# Shaping an antibody against a NIPSNAP domain protein

The target is a NIPSNAP domain-containing protein from Actinomycetes, possibly a single domain of it. Its binding site consists mainly of two loops and the start of a helix.

Target sequence: MSYRHQILRNLKFGTLADFVGAEKEKNALRIQAGLTPYAIWSPAFGGLHHLVLEAEFESMAAFEAEHLAAKAIDGIAALNARQLECVIEGTAQDRMQRLSLEAGQA

Starting antibody Fv, heavy and light variable domains: VH: EVQLVESGGGLVQPGGSLRLSCAASGFTFSDYYMNWVRQAPGKGLEWVGQIENKADGSTTHYAESVKGRFTISRDDSKNSLYLQMNSLKTEDTAVYYCARNAEMSFEGFDYWGQGTTVTVSS VL: DIVMTQTPLSLSVTPGQPASISCKSSQSLNVLFDRNFLNWVLQKPGQSPQRLIYEATNRDSGVPDRFSGSGSGTDFTLKISRVEAEDVGVYYCMQYLNSTTFGQGTKLEIK

Backbone model:
Amino acid sequence: MSYRHQILRNLKFGTLADFVGAEKEKNALRIQAGLTPYAIWSPAFGGLHHLVLEAEFESMAAFEAEHLAAKAIDGIAALNARQLECVIEGTAQDRMQRLSLEAGQA
Amino acid sequence: EVQLVESGGGLVQPGGSLRLSCAASGFTFSDYYMNWVRQAPGKGLEWVGQIENKADGSTTHYAESVKGRFTISRDDSKNSLYLQMNSLKTEDTAVYYCARNAEMSFEGFDYWGQGTTVTVSS
Amino acid sequence: DIVMTQTPLSLSVTPGQPASISCKSSQSLNVLFDRNFLNWVLQKPGQSPQRLIYEATNRDSGVPDRFSGSGSGTDFTLKISRVEAEDVGVYYCMQYLNSTTFGQGTKLEIK
Repeated sequence: MSYRHQILRNLKFGTLADFVGAEKEKNALRIQAGLTPYAIWSPAFGGLHHLVLEAEFESMAAFEAEHLAAKAIDGIAALNARQLECVIEGTAQDRMQRLSLEAGQA
Repeated sequence: EVQLVESGGGLVQPGGSLRLSCAASGFTFSDYYMNWVRQAPGKGLEWVGQIENKADGSTTHYAESVKGRFTISRDDSKNSLYLQMNSLKTEDTAVYYCARNAEMSFEGFDYWGQGTTVTVSS
Repeated sequence: DIVMTQTPLSLSVTPGQPASISCKSSQSLNVLFDRNFLNWVLQKPGQSPQRLIYEATNRDSGVPDRFSGSGSGTDFTLKISRVEAEDVGVYYCMQYLNSTTFGQGTKLEIK
């Protein structure tokens, strides 16, 4: 895995369960379609409403192919809309990063 | 040693305003989420609201019973938490505590102040 | 808001005997991260609240091992294996998954 996609979301207070529930449903659909599921990372320090969703891909091309395939899955658009209702307006961020050095390499 | 010391309580008429302070010491105040909790005479504890730490933008959250009337703020340079209470009602009569969230998000509230008393009465 | 319900609201115990306090939440407190977002808090007479238990089962530093928390999801229990005079006060369960809400409190007295 040489690329990491991170989805940073600041959630409206009280919507954590709804957002995470929708992401779990999306992951079930991704797995069924042979696509990469996203890990859910919550803060170990501070509050619980600042999440990072994360998945890794072999290349940018692999990411783009999976992104298109995921958009075509029945039900994904509705789940995305449910999650949008949980997000504090104007705070959504995405990051794409390339691995430069693996843990344990000198 | 972690210390939280509330002040600013007193007697106020319904419809009045009052500002409470919580002086913090013994920790890096700007790193912590802070809360106000109140206890009406002879009653249980009621959460009033929370302010997030500096890194998370000091965003505030309120119980429905005080939303629109109370404002939580912090001054990290003075290690101080504030509660501005407006349009006070007799049901706001309580001891008000400040409470710190533990550093770990899953550990709840780890330190409480001694409280300051607010009495709303004609 | 998540409603927290404690039973009993009052408990009178002979020294050396066990005590048990129940707390039930209107929503699961562990469904998101396999962690129960629940404190047990003690308010001794004339004092501020103090944390006893975090994550439903973990004793805070300095809390005697006669205190134990158990349960998961919506049903939680605080047990004191042998009640001592210093244990008197009001015990609250408290959730911190969403906003924060407290149970009504359980007053523990010595017979």

All structures and outcomes here are computed rather than measured, and real binding may differ. Numbering runs sequentially along each chain and follows no antibody scheme. Antibody residues are labelled heavy or light; all others belong to the target.

At the start, the heavy chain lies along the target's Pro43 to His50 stretch. Light CDR-L1 reaches the helix, and light CDR-L3 meets the preceding loop at Phe13 and Gly14. This design is the first running best.

## Around Phe45, His50 and the helix

Trial 1 combines heavy E52K and heavy E103Q. Heavy Glu52 hydrogen-bonds to His50, while heavy Glu103 rests against Phe45 and pairs its backbone with that of Gly46. As far as predicted binding goes, the pair is detrimental. The model cannot place this variant reliably, so contacts offer no explanation, though lysine may be a poor partner for His50.

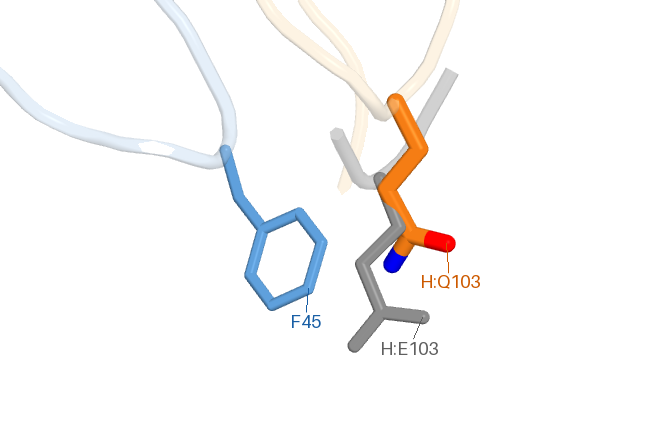
Heavy E103Q beside target Phe45, with the old side chain gray, the new one orange and the target blue. In every panel, a dashed line is a polar contact in that particular model; the text counts only contacts that most of the models share.

Trial 2 tries light L32I and light F33Y, whose original side chains touch Val20 and Ser42, respectively. Binding holds steady, per the model. Light Ile32 shifts to Leu16 and light Tyr33 stays on Ser42, suggesting room for conservative changes. Neither is kept.

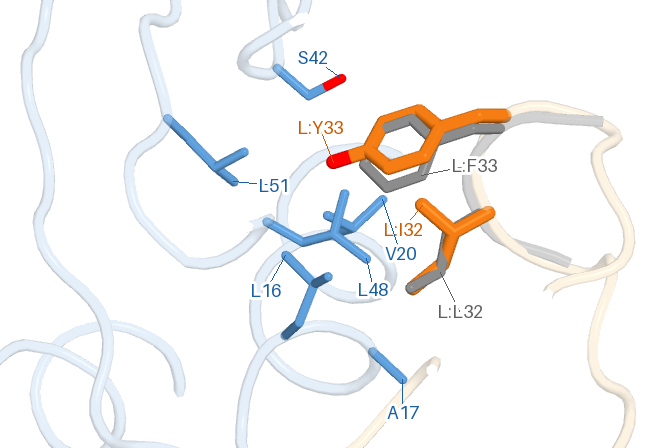
Light L32I and F33Y near target Leu16, Val20 and Ser42.

## The light chain at the start of the helix

Trial 3 introduces light Y96W and light N98Y. Light Tyr96 grazes Leu48, and light Asn98 sits against Gly14. In the prediction, this variant seems to bind less strongly than the running best. No dependable arrangement emerges; the larger rings may crowd a loop that lies close to the target backbone.

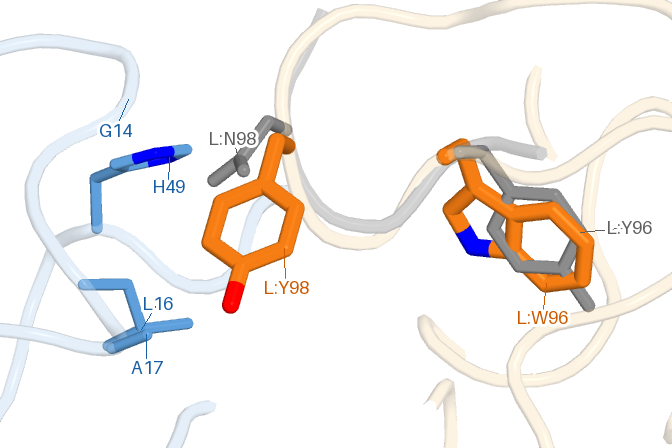
Light N98Y and Y96W near target Gly14, Leu16 and His49.

Trial 4 makes light N98D and light S99M, at positions touching Gly14 and Phe13, respectively. According to the structural model, the pair increases binding, and both mutations enter the running best. Light Asp98 hydrogen-bonds to the backbone of Gly14, Thr15 and Leu16, and also to His49. Light Met99 covers Phe13 and Gly14, and light Leu97 now meets Leu16.

The first turn of a helix exposes backbone NH groups and carries a partial positive charge, which makes it a natural home for a carboxylate. That plausibly explains the gain, although this trial cannot separate the two mutations.

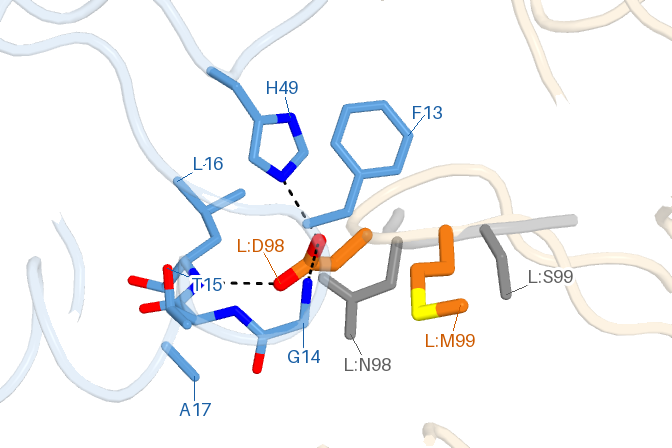
Light N98D and S99M with target Phe13 to Ala17 and His49.

Trial 5 pairs light L97D with light D98S, replacing the leucine on Leu16 and the aspartate at the helix start. The combination appears strongly detrimental to modelled binding. Its placement is uncertain, but serine lacks aspartate's charge and reach, and a carboxylate moved next door would probably face nonpolar Leu16.

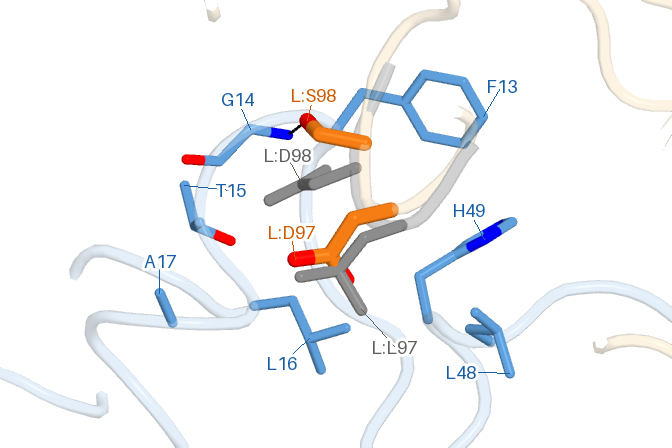
Light D98S and L97D near target Gly14, Leu16 and His49.

Trial 6 makes light V31T and light L97N. Light Val31 hydrogen-bonds through its backbone to Lys24, and light Leu97 leans on Leu16. The variant probably binds worse, the model suggests. Light Thr31 keeps the Lys24 bond, whereas light Asn97 only brushes Leu16, Leu48 and His49. Lost hydrophobic packing is a likely cause.

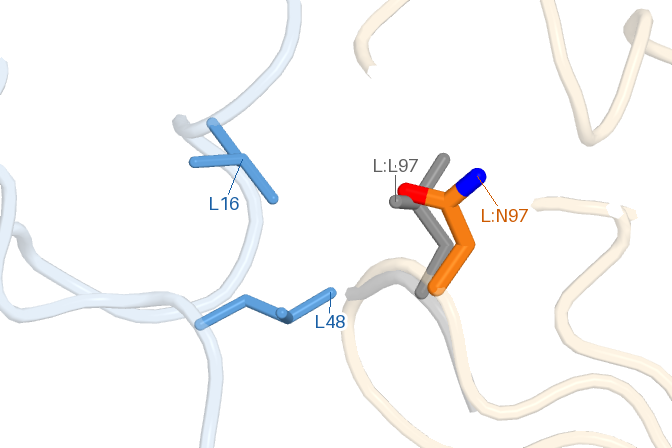
Light L97N beside target Leu16 and Leu48.

Trial 7 combines light V31I, at the Lys24 contact, with light T100I, where the threonine has no lasting contact with the target. For predicted binding, the pair is beneficial, and both are carried forward. Light Ile31 rests on Ala17 in place of the Lys24 bond, light Leu32 leaves Val20, and light Ile100 finds no steady partner. The gain could reflect new nonpolar packing, an indirect effect on the shape of CDR-L3, or both.

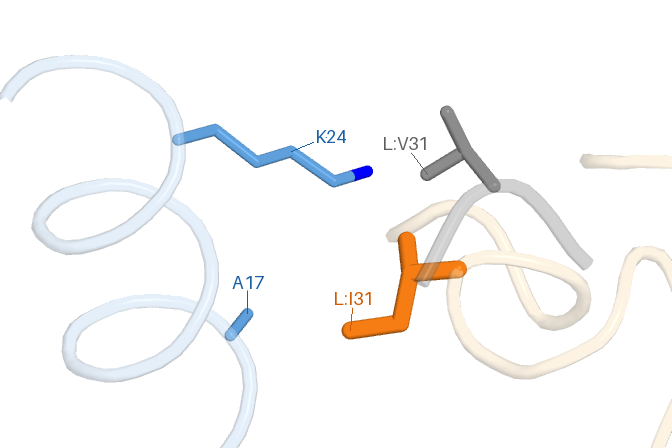
Light V31I with target Ala17 and Lys24.

## Across the Phe45 and Phe13 loops

Trial 8 tries heavy E103Q with light T57S. Heavy Glu103 contacts Phe45 and Gly46, while light Thr57 has no persistent target partner. Computed binding stays level, and the running best stands. Heavy Gln103 preserves both contacts, and light Ser57 remains uninvolved. The charge at heavy 103 thus seems dispensable, which points toward heavy E52K as the problem in trial 1.

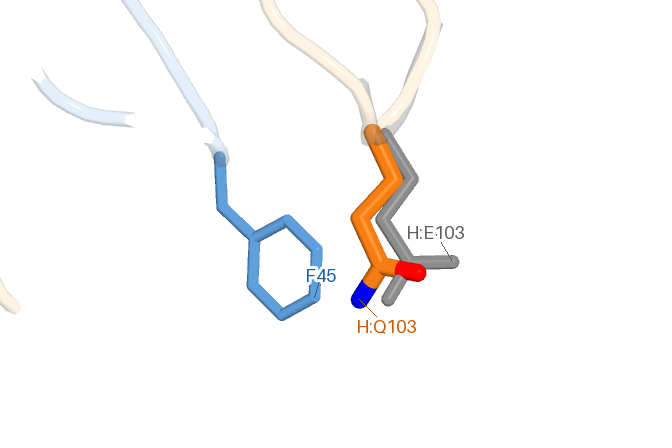
Heavy E103Q next to target Phe45.

Trial 9 introduces heavy F106Y and light D98L. Heavy Phe106 skims Ala44, and light Asp98 bonds to the helix start and His49. This variant is predicted to bind far less strongly than the running best. Heavy Tyr106 has no stable contact, and light Leu98 merely rests on Ala17. A leucine side chain cannot accept hydrogen bonds, which probably accounts for much of the loss.

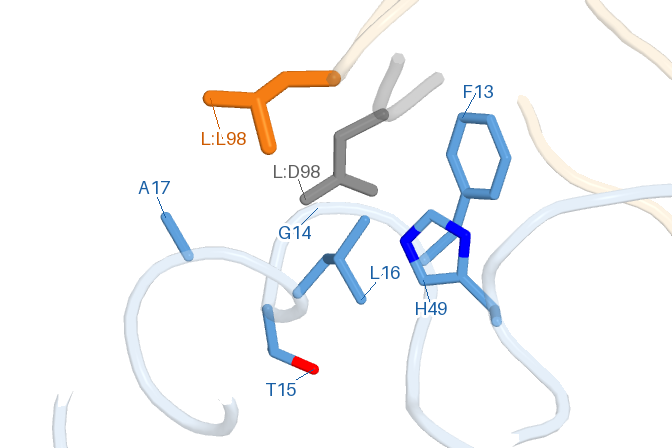
Light D98L with target Phe13 to Ala17 and His49.

Trial 10 makes heavy S105E and light Y96N. Heavy Ser105 hydrogen-bonds to the backbone of Pro43 and Ala44 and lies against Leu48, which light Tyr96 only grazes. According to the structural model, the pair sharply decreases binding. Heavy Glu105 touches Ala44 and Leu48 without those bonds, and heavy Glu103 loses its backbone pairing with Gly46. Light Asn96 remains marginal. Glutamate may be too long for a spot where the backbones approach closely.

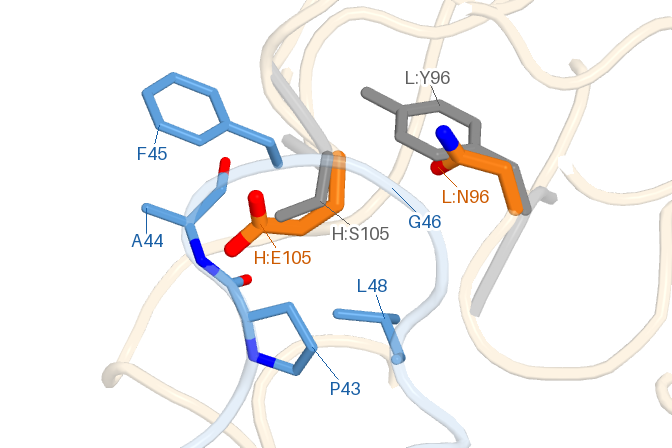
Heavy S105E and light Y96N near target Pro43, Ala44 and Leu48.

Trial 11 pairs heavy E52S, at the His50 hydrogen bond, with heavy E103P, at the contact with Phe45 and Gly46. The change appears detrimental to predicted binding. Heavy Ser52 no longer holds His50, and heavy Pro103 retains the Gly46 bond but leaves Phe45. Light Asp98 also packs less against His49. Both replacements may simply lack the reach of glutamate.

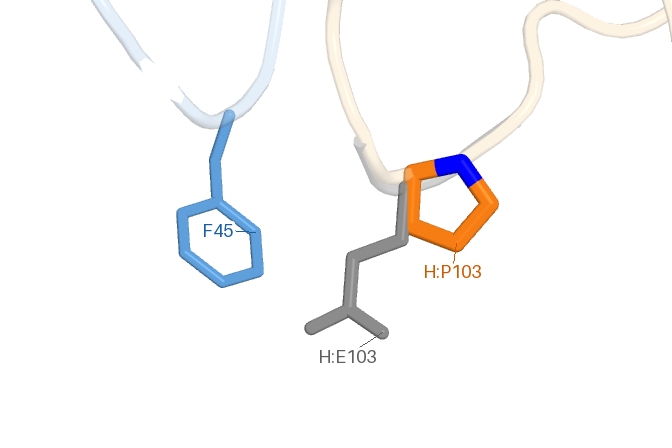
Heavy E103P beside target Phe45.

## The light chain around Leu16 and Ser42

Trial 12 makes light L97K and light D98T, altering the packing on Leu16 and the hydrogen bonds to the helix start. The variant is expected to bind much worse. The model settles on no clear complex, but the chemistry suggests a reason: a negative charge disappears and a positive one arrives near the positive end of a helix.

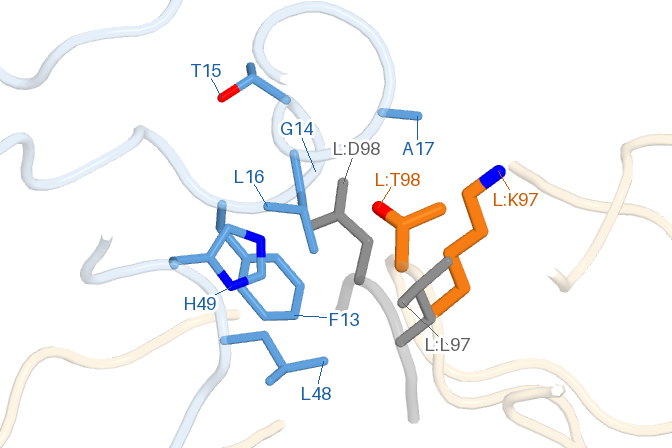
Light D98T and L97K near target Gly14, Leu16 and His49.

Trial 13 combines light L32F and light Y96F. Light Leu32 currently touches Leu16 and Leu48, and light Tyr96 has only a glancing contact with Leu48. As far as modelled binding goes, the pair is neutral, and it is not kept. Light Phe32 spans Leu16, Val20 and Ser42, but light Phe33 loses Ser42 and light Ile31 moves from Ala17 to Leu16. Light Phe96 stays peripheral. The added bulk seems to redistribute packing without improving it.

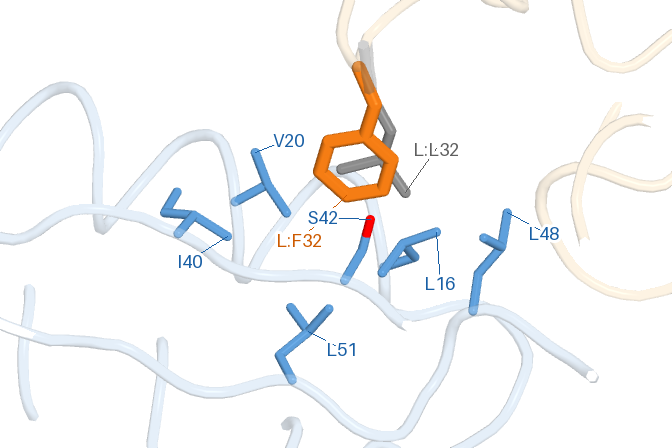
Light L32F among target Leu16, Val20, Ser42 and Leu48.

Trial 14 tries light F33L and light M99S, whose current side chains lie on Ser42 and Phe13, respectively. Binding rises, per the model, and both join the running best, returning light 99 to its starting serine. The smaller residues keep the same partners, so the contacts do not explain the gain. Methionine now seems unnecessary, hinting that the aspartate mattered more in trial 4.

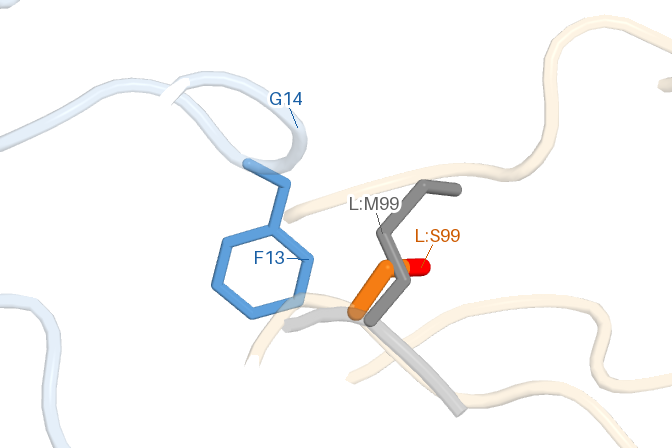
Light M99S beside target Phe13 and Gly14.

Trial 15 introduces heavy E103Q and light D98N, replacing the acid on Phe45 and the acid at the helix start with their amides. It seems from the model that this variant binds far less strongly than the running best. Heavy Gln103 keeps its contacts. Light Asn98 forms a rearranged network with Gly14, Leu16, Ala17 and His49, losing Thr15, while light Leu32 slips from Leu16 and Leu48 to Val20.

Since heavy E103Q is tolerated in trial 8, light D98N is the likely cause. Asparagine has nearly the shape of aspartate and still makes hydrogen bonds, so the charge itself appears to matter.

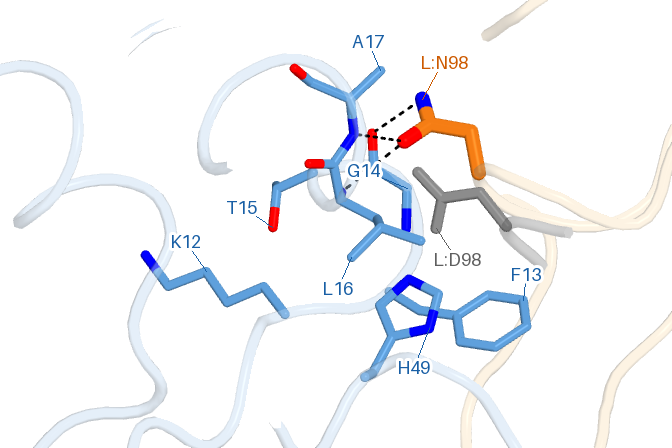
Light D98N with target Lys12 to Ala17 and His49.

Trial 16 makes light L32Q and light D98L. Light Leu32 lies against Leu16 and Leu48, and light Asp98 bonds to the helix start and His49. According to the structural model, the pair greatly decreases binding. There is no trustworthy geometry to inspect, but both swaps look mismatched: an amide would face hydrocarbon, and a hydrocarbon would face backbone NH groups.

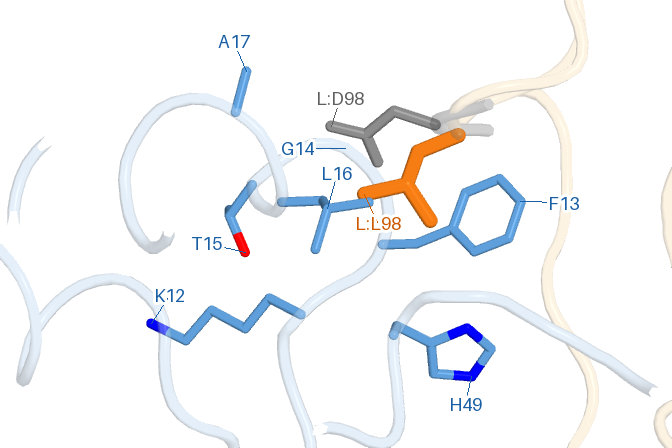
Light D98L near target Gly14, Thr15, Leu16 and His49.

## Along the loop from Pro43 to His50

Trial 17 pairs heavy Y33Q with heavy S105G. Heavy Tyr33 covers Gly46 and Gly47 and hydrogen-bonds to the Gly47 backbone, while heavy Ser105 engages Pro43, Ala44 and Leu48. The pair appears highly detrimental to computed binding. Heavy Gln33 contacts only Gly46, and heavy Gly105 retains just the backbone pairing with Ala44. The target's glycines leave a flat surface suited to a ring, so losing both the ring and the serine hydroxyl plausibly loosens the loop's fit.

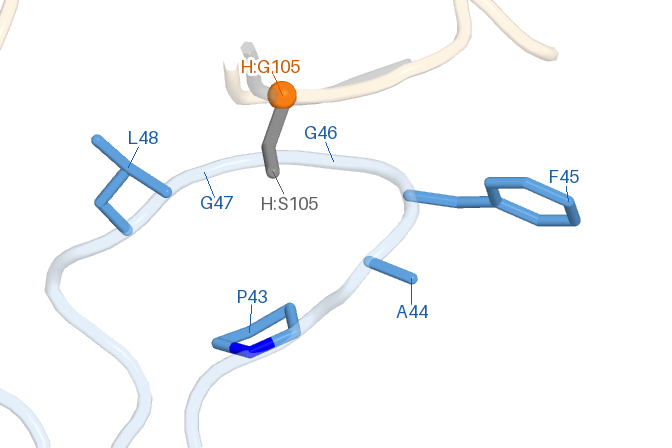
Heavy S105G alongside target Pro43 to Leu48.

Trial 18 combines heavy D56H and light F37V. Heavy Asp56 now only brushes His50, and light Phe37 rests on Leu48. By the model's estimate, the variant probably binds worse. Heavy His56 lies against His50 and light Val37 still reaches Leu48. Heavy Ser105 and heavy Phe106 gain packing, while light Leu32 loses Leu16. These contacts give no clear explanation, although valine may fill the space beside Leu48 less well.

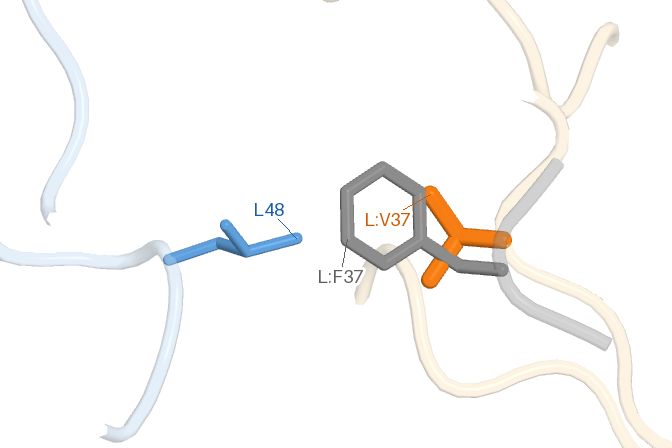
Light F37V beside target Leu48.

## The whole interface

The overall best is the design from trial 14, carrying light V31I, F33L, N98D and T100I with an unchanged heavy chain. It is predicted to bind far better than the start, and its interface is modelled with confidence.

Final sequence: VH: EVQLVESGGGLVQPGGSLRLSCAASGFTFSDYYMNWVRQAPGKGLEWVGQIENKADGSTTHYAESVKGRFTISRDDSKNSLYLQMNSLKTEDTAVYYCARNAEMSFEGFDYWGQGTTVTVSS VL: DIVMTQTPLSLSVTPGQPASISCKSSQSLNILLDRNFLNWVLQKPGQSPQRLIYEATNRDSGVPDRFSGSGSGTDFTLKISRVEAEDVGVYYCMQYLDSITFGQGTKLEIK

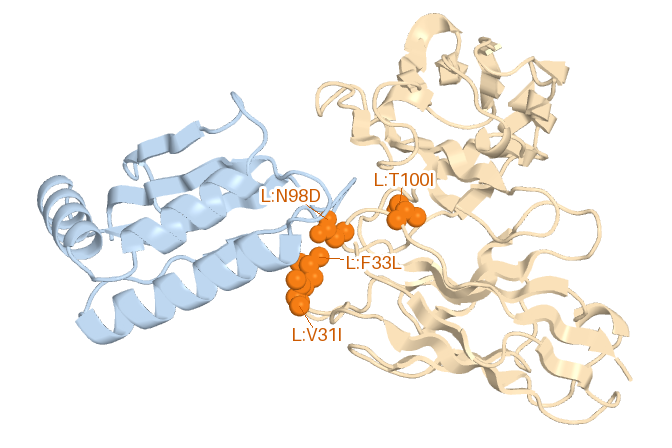
The final complex, with the target pale blue, the antibody pale orange and side chains that differ from the start as orange spheres.

Above all, the predictions favor aspartate at light 98, facing the backbone of Gly14 to Leu16 and His49. Every variant replacing it with serine, threonine, leucine or asparagine fares far worse, though each carries a second mutation. Around it, they favor nonpolar side chains: light Ile31 on Ala17, light Leu32 and light Leu97 on Leu16, and light Phe37 on Leu48. Light 32 and 33 seem to accept several hydrophobic shapes, and serine suffices at light 99.

On the heavy chain, the predictions favor keeping the ring of heavy Tyr33 over the target's glycines, the small hydroxyl side chain of heavy Ser105 by Pro43 and Ala44, and heavy Glu52 at His50. Heavy 103 can apparently be glutamate or glutamine, since both reach Phe45. Heavy Met104 on Phe45, and heavy Trp47 and heavy His61 on Phe13, also line the interface but are untested.

The changes to avoid, on these predictions, are removing the carboxylate at the helix start, putting polar or charged groups against Leu16, and disturbing the close backbone pairing along the Phe45 loop.